# Minibinder designs against a PucR C-terminal helix-turn-helix domain-containing protein from Streptomyces

Target sequence: MLLPSPHWVHYADVAPVALMAGDLPAVHDFVAATLGELAQAGPRGATLRETLRTFLTHHRSYAAAAQAMNLHRNSVQYRVQQATALLPDGTHSLDDDFHVRAALLAAHWLGSAVLT

Starting binder sequence: SDDEDEEQIFIIEFPDGTLIRIVFDSRTADVSIRLINPVGAEEIKPDEKTKRELLRLLRRLIRLLKKGDYEKAFKVLMEIIYILEEVLAEQNQ

Folding the sequences together gives this model.
């Protein structure tokens, strides 16, 4: 299996997750409350979470996220729409955006320990 | 698979824009660590004990990433970062 390189690690993203790893039950509850149905384990959930995480870290640009993921823009747009539909109501504010990004980062690194 | 490029590059970006670039070639067990910032690039030379530990952890990280075991990969990544921070602190003495 190919392992893409370079592996880009943003230190600022890792430190919050390291603090979260100290209390996995609390992070599980945070991820569940923040992501709702998007927190479900399995390949569909993982695909939607990765797509939404990439979209949010690329300034909510479908084109930029598609380039980053090596996907067609329409595929990213569809997945973002599906992921957003799974979020609890009222999660679209700037404050919700921060919490959603934090929950997605936790889900990415901590995996099944924090998923439902 | 032996038909894949064995060279791996890890780039750790710090908030101030500083980069640590690690080039690891599993075939030769060779590792190069460079500190890159707007002023320039500097080679980081850990002692042999630290270099062997970094090589061990990098090999483990690659295996875990190939398996998709991100929970264990994250723990190994944190060990690597901890060691790099110590090496950087010693280099800045």
């Amino acid at each position: 299996m190919l392992l893409p390189s370079p592996h880009w690690v943003h230190y600022a993203d890792v430190a919050p997750v390291a603090l979260m790893a100290g209390d996995l039950p609390a992070v599980h509850d945070f991820v569940a409350a923040t992501l709702g149905e998007l927190a479900q384990a399995g390949p569909r959930g993982a695909t939607l979470r990765e797509t939404l995480r990439t979209f949010l870290t690329h300034h909510r640009s479908y084109a930029a996220a598609a380039q980053a993921m090596n996907l067609h823009r329409n595929s990213v747009q569809y997945r973002v729409q599906q992921a957003t539909a799974l979020l609890p109501d009222g999660t679209h504010s700037l404050d919700d955006d921060f919490h959603v990004r934090a929950a997605l980062l936790a889900a990415h690194w901590l995996g099944s320990a924090v998923l439902t | 698979s032996d038909d894949e490029d064995e060279e791996q590059i890890f780039i750790i970006e710090f908030p101030d824009g500083t980069l640590i670039r690690i080039v690891f070639d599993s075939r030769t067990a060779d590792v190069s660590i460079r500190l890159i910032n707007p002023v320039g690039a500097e080679e980081i030379k850990p002692d042999e004990k630290t270099k062997r530990e970094l090589l061990r952890l990098l090999r483990r990280l690659i295996r875990l990433l190939k398996k998709g075991d991100y929970e264990k990969a994250f723990k190994v990544l944190m060990e690597i970062i901890y060691i790099l921070e110590e090496v950087l602190a010693e280099q800045n003495q």

All structures and outcomes here were computed, and none was confirmed by experiment.

## I12->K

The replacement I12->K ranked lower than the starting sequence. I12, on the binder's first strand, had only grazed target V9 and Y11, yet lysine left no reliably predicted complex. Those faint contacts did not explain the result, and the replacement was dropped.

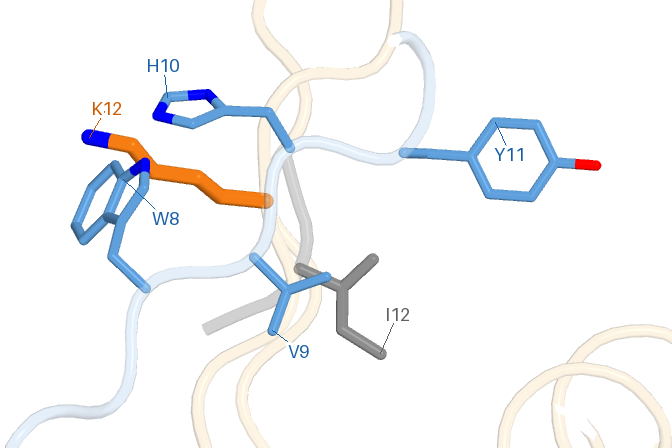
I12->K laid onto the earlier pose near target W8, V9, H10 and Y11, with the old side chain gray, the new one orange and target residues blue. In every panel, a dashed line is a polar contact in that particular model; the text counts only contacts that most of the models share.

## F74->Y

F74->Y was expected to give a weaker binder and was discarded. From the binder's second helix, F74 had rested against target V14, V17, A18 and W109, whereas the tyrosine design could not be placed with confidence. This greasy patch probably had little room or hydrogen bonding to offer an added hydroxyl.

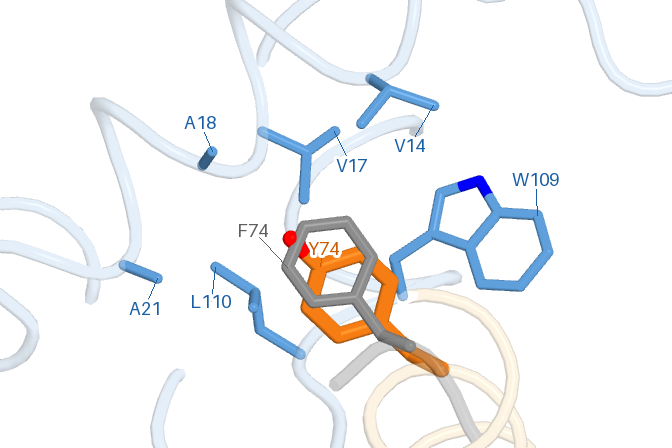
F74->Y with target V14, V17, A18, A21, W109 and L110.

## I12->M

With I12->M, the design ranked lower, so isoleucine stayed. Its light touch on target V9 and Y11 gave way to another uncertain pose. Methionine is hydrophobic but, like lysine, unbranched, which suggested that isoleucine's beta-branched shape helped support the strand.

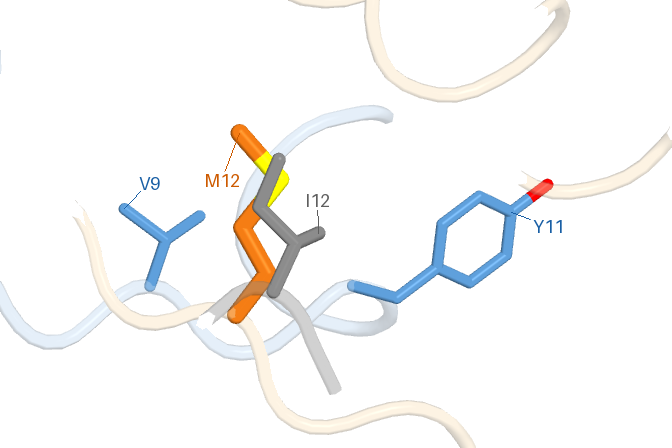
I12->M beside target V9 and Y11.

## F10->W

F10->W ranked higher and became the parent sequence. On the first strand, phenylalanine had touched only target H7, while tryptophan also reached V9 and W109. The larger ring plausibly covered more nonpolar surface. Elsewhere, binder I12, I62 and Y70 gained contacts with target V9, L2 and L110 respectively, and binder I11 lost its contact with target P6.

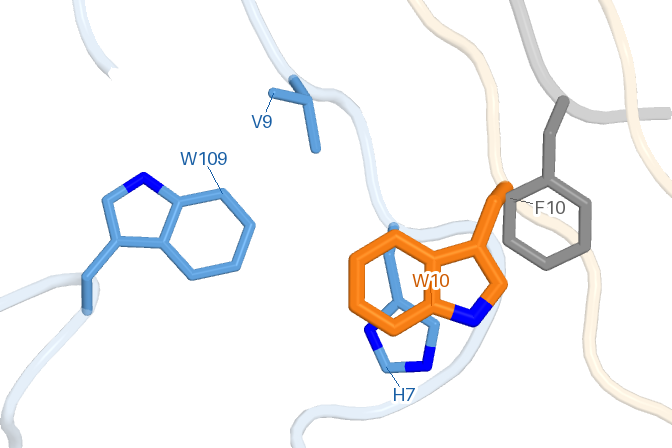
F10->W with target H7, V9 and W109.

## Y70->K

The design with Y70->K was expected to be a much stronger binder and took over as the parent sequence. Tyrosine, on the second helix, had lain against target L110 and A113. Lysine instead hydrogen-bonded to the backbone of target H108 and touched G111. Its long, flexible chain and amino group may have suited the exposed backbone at the end of this target helix.

Binder E71 also gained contacts with target L24 and A113, and binder I11 regained target P6. Binder I12 and L77 lost their packing on target V9 and V14 respectively, and binder E13 lost a hydrogen bond to target W8.

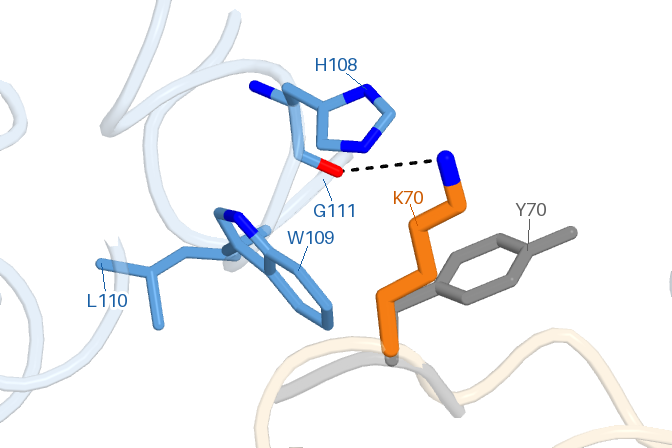
Y70->K, with the old binder laid onto the new pose, near target H108, W109, L110 and G111.

## K75->M

K75->M left the ranking about level. Lysine at this second-helix position had made no persistent contact with the target, and methionine reached target A21. That small hydrophobic contact apparently added little, and the parent sequence was kept.

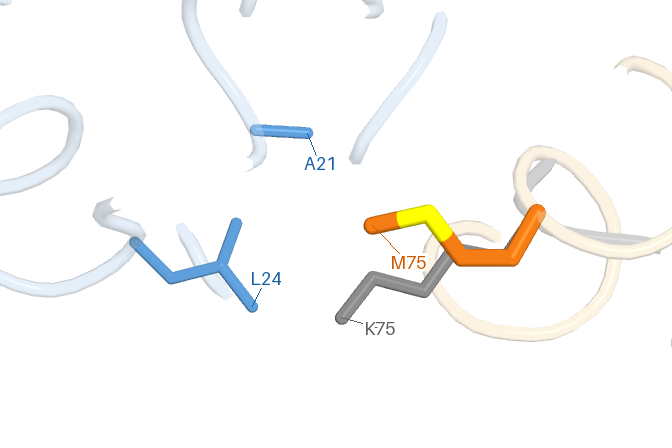
K75->M near target A21 and L24.

## M78->L

A weaker binder was predicted for M78->L, which was not carried forward. Methionine on the second helix had spanned target V14 and A18, but leucine met only A18. The shorter, branched side chain seemingly could not cover both.

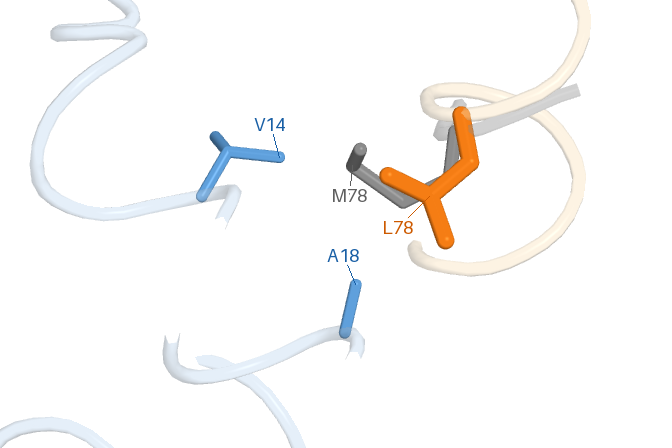
M78->L with target V14 and A18.

## E13->D

E13->D made little difference to the ranking, and glutamate was retained. Both residues paired the first strand's backbone with target V9 and Y11 and hydrogen-bonded to target H10. Aspartate also packed against H10, but the preserved bonds probably mattered more than side-chain length.

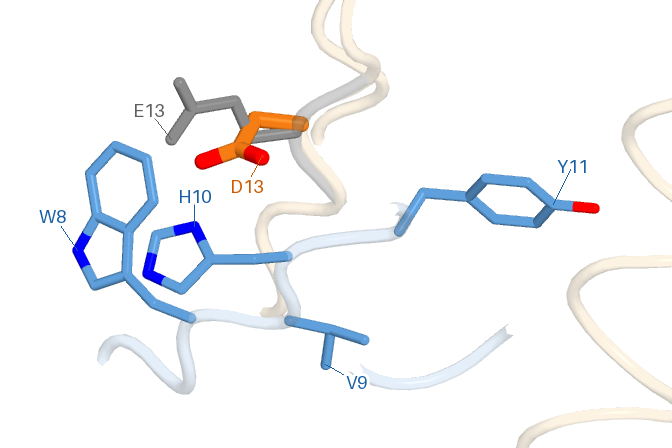
E13->D alongside target W8, V9, H10 and Y11.

## Q8->L

Q8->L ranked far lower and was set aside. Glutamine on the first strand had hydrogen-bonded to target H7, which leucine merely brushed. Leucine has no polar side-chain atoms, so the missing bond was the likely cause.

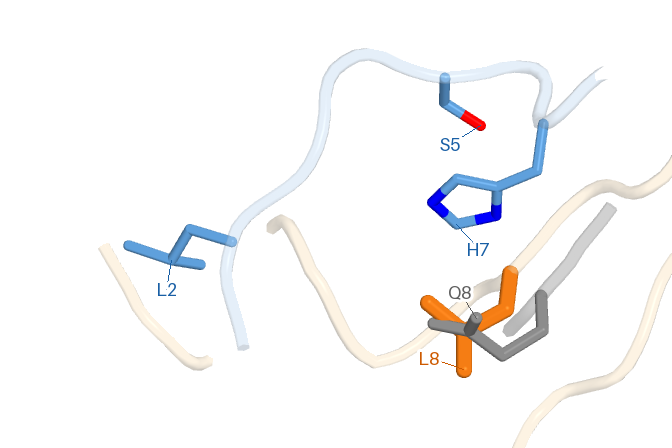
Q8->L near target L2, S5 and H7.

## I11->N

The I11->N design ranked about even with the parent sequence and did not replace it. Asparagine preserved the first strand's backbone bonds to target H7 and V9 and the packing on W8, but lost isoleucine's contact with P6. Meanwhile, binder Q8 bonded to the backbone of target L3, and binder I62 and L65 packed against that residue, perhaps offsetting the loss.

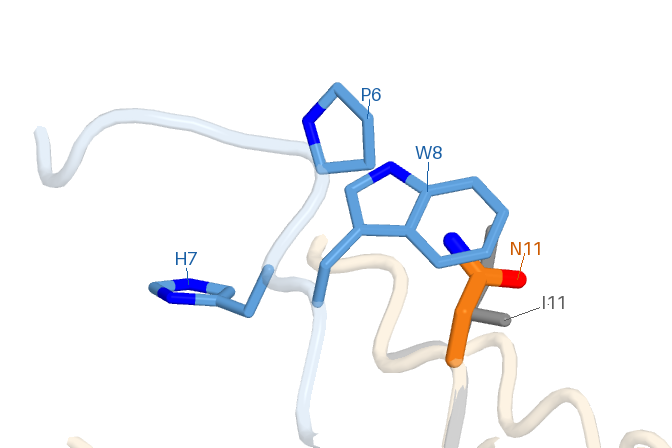
I11->N with target P6, H7 and W8.

## L77->Y

L77->Y was expected to make a much weaker binder, so leucine remained. It had fitted from the second helix against target V9 and W109, and with tyrosine no dependable pose emerged. A large ring with a polar tip probably crowded this hydrophobic site.

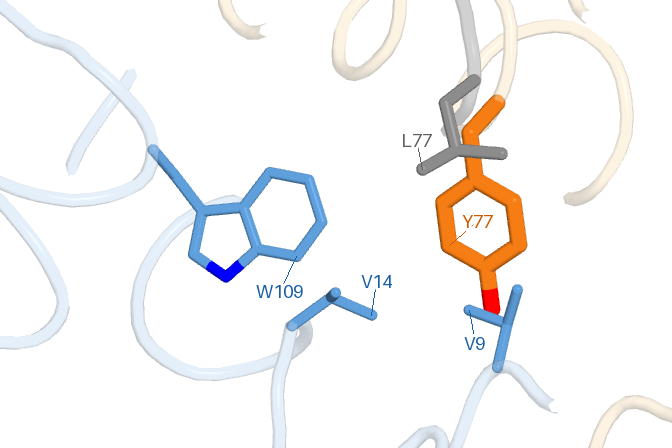
L77->Y among target V9, V14 and W109.

## K70->H

For K70->H, the ranking fell sharply, and lysine was kept. Histidine exchanged lysine's contacts with target H108 and G111 for hydrogen bonds to the backbone of W109 and L110 and packing on L110. Binder E71 lost target L24 and A113, and binder F74 lost target L110. Like the original tyrosine, histidine set a ring against L110, which may have kept the neighboring binder residues from settling as they did with lysine.

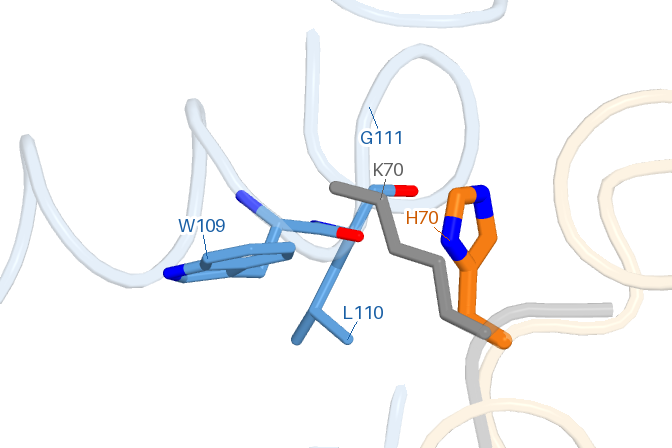
K70->H, with the old binder laid onto the new pose, near target W109, L110 and G111.

## I9->V

I9->V ranked much the same as the parent sequence and was not adopted. Like isoleucine, valine on the first strand made backbone hydrogen bonds with target S5 and H7 and packed against P6. Isoleucine's extra carbon appeared dispensable.

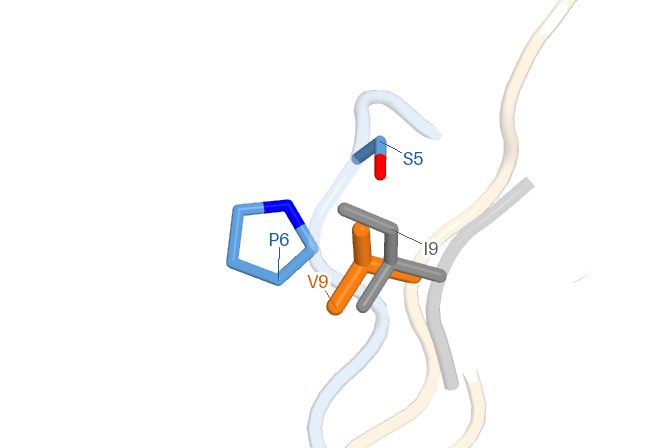
I9->V beside target S5 and P6.

## L65->V

No clear change in predicted binding followed L65->V, and the parent sequence stood. Leucine, on the binder's first helix, had packed against target L2, which the shorter valine only skimmed. Close packing on this terminal loop seemed to count for little.

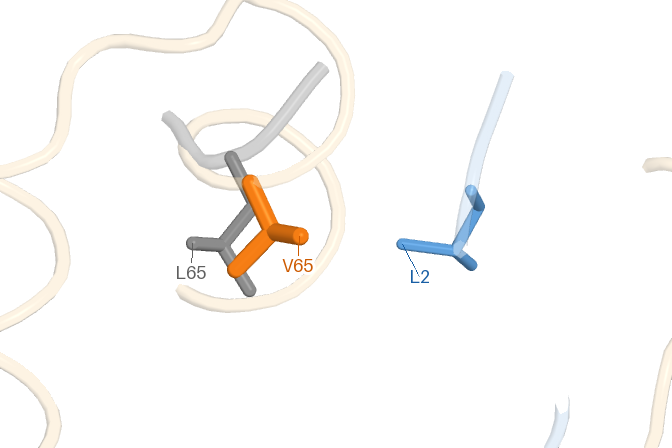
L65->V with target L2.

## L65->F

L65->F ranked lower and was left out. Phenylalanine contacted target H7 in place of L2. Since valine had loosened the L2 contact at no clear cost, the likelier problem was the ring's bulk beside target H7, which binder Q8 and W10 already engaged.

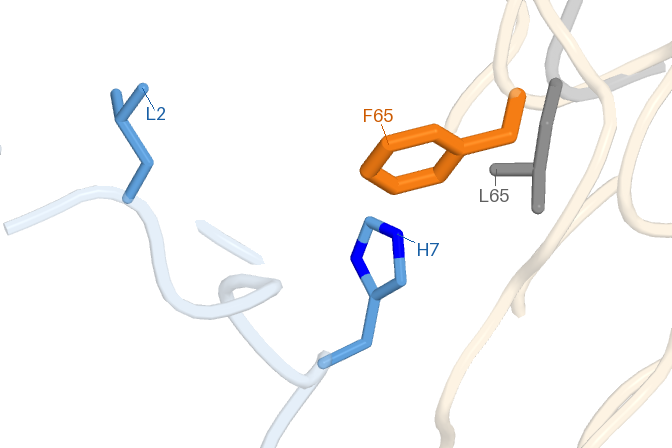
L65->F with target L2 and H7.

## Q8->E

With Q8->E, the ranking was essentially unchanged, and glutamine stayed. Glutamate maintained the hydrogen bond to target H7. Taken with the leucine result, this suggested that the position needed a hydrogen-bonding group, whether neutral or acidic.

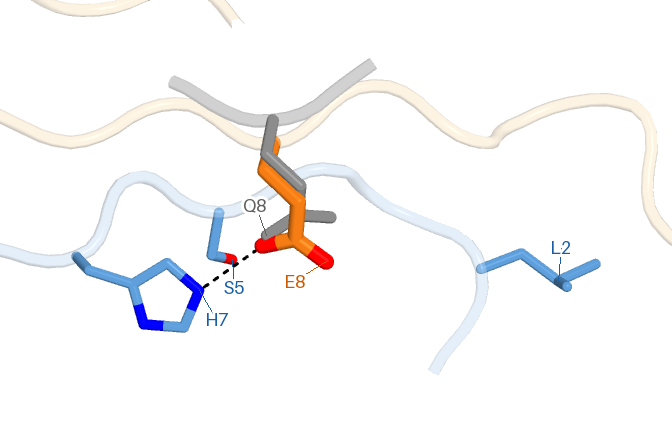
Q8->E near target L2, S5 and H7.

## The best design and what the target favors

The best design carried F10->W + Y70->K. It ranked far higher than the starting sequence, and its interface was predicted with confidence.

Final binder sequence: SDDEDEEQIWIIEFPDGTLIRIVFDSRTADVSIRLINPVGAEEIKPDEKTKRELLRLLRRLIRLLKKGDKEKAFKVLMEIIYILEEVLAEQNQ

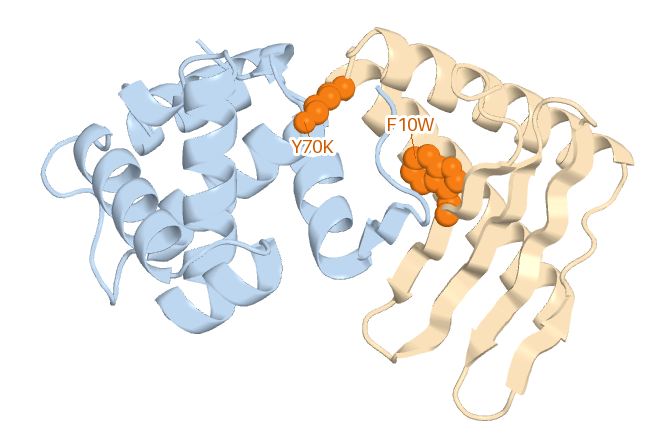
The whole final complex, with the target pale blue, the binder pale orange and the side chains that differ from the start as orange spheres.

The predictions favored a binder strand paired along the target's strand through backbone bonds from positions 9, 11 and 13, each of which tolerated the smaller residue tried. Along this binder strand, they preferred a hydrogen-bonding side chain at 8 for target H7, tryptophan at 10 over target H7 and V9, and isoleucine at 12.

On the binder's second helix, the predictions favored lysine at 70 to reach the backbone of target H108, and well-fitted nonpolar side chains at F74, L77 and M78 to cover target V9, V14, V17, A18 and W109. Binder F14, P15, I81 and E85 surrounded target Y11 but were never varied.

The choices to avoid, by these predictions, were leucine at binder position 8 or 78, lysine or methionine at 12, phenylalanine at 65, tyrosine or histidine at 70, and tyrosine at 74 or 77.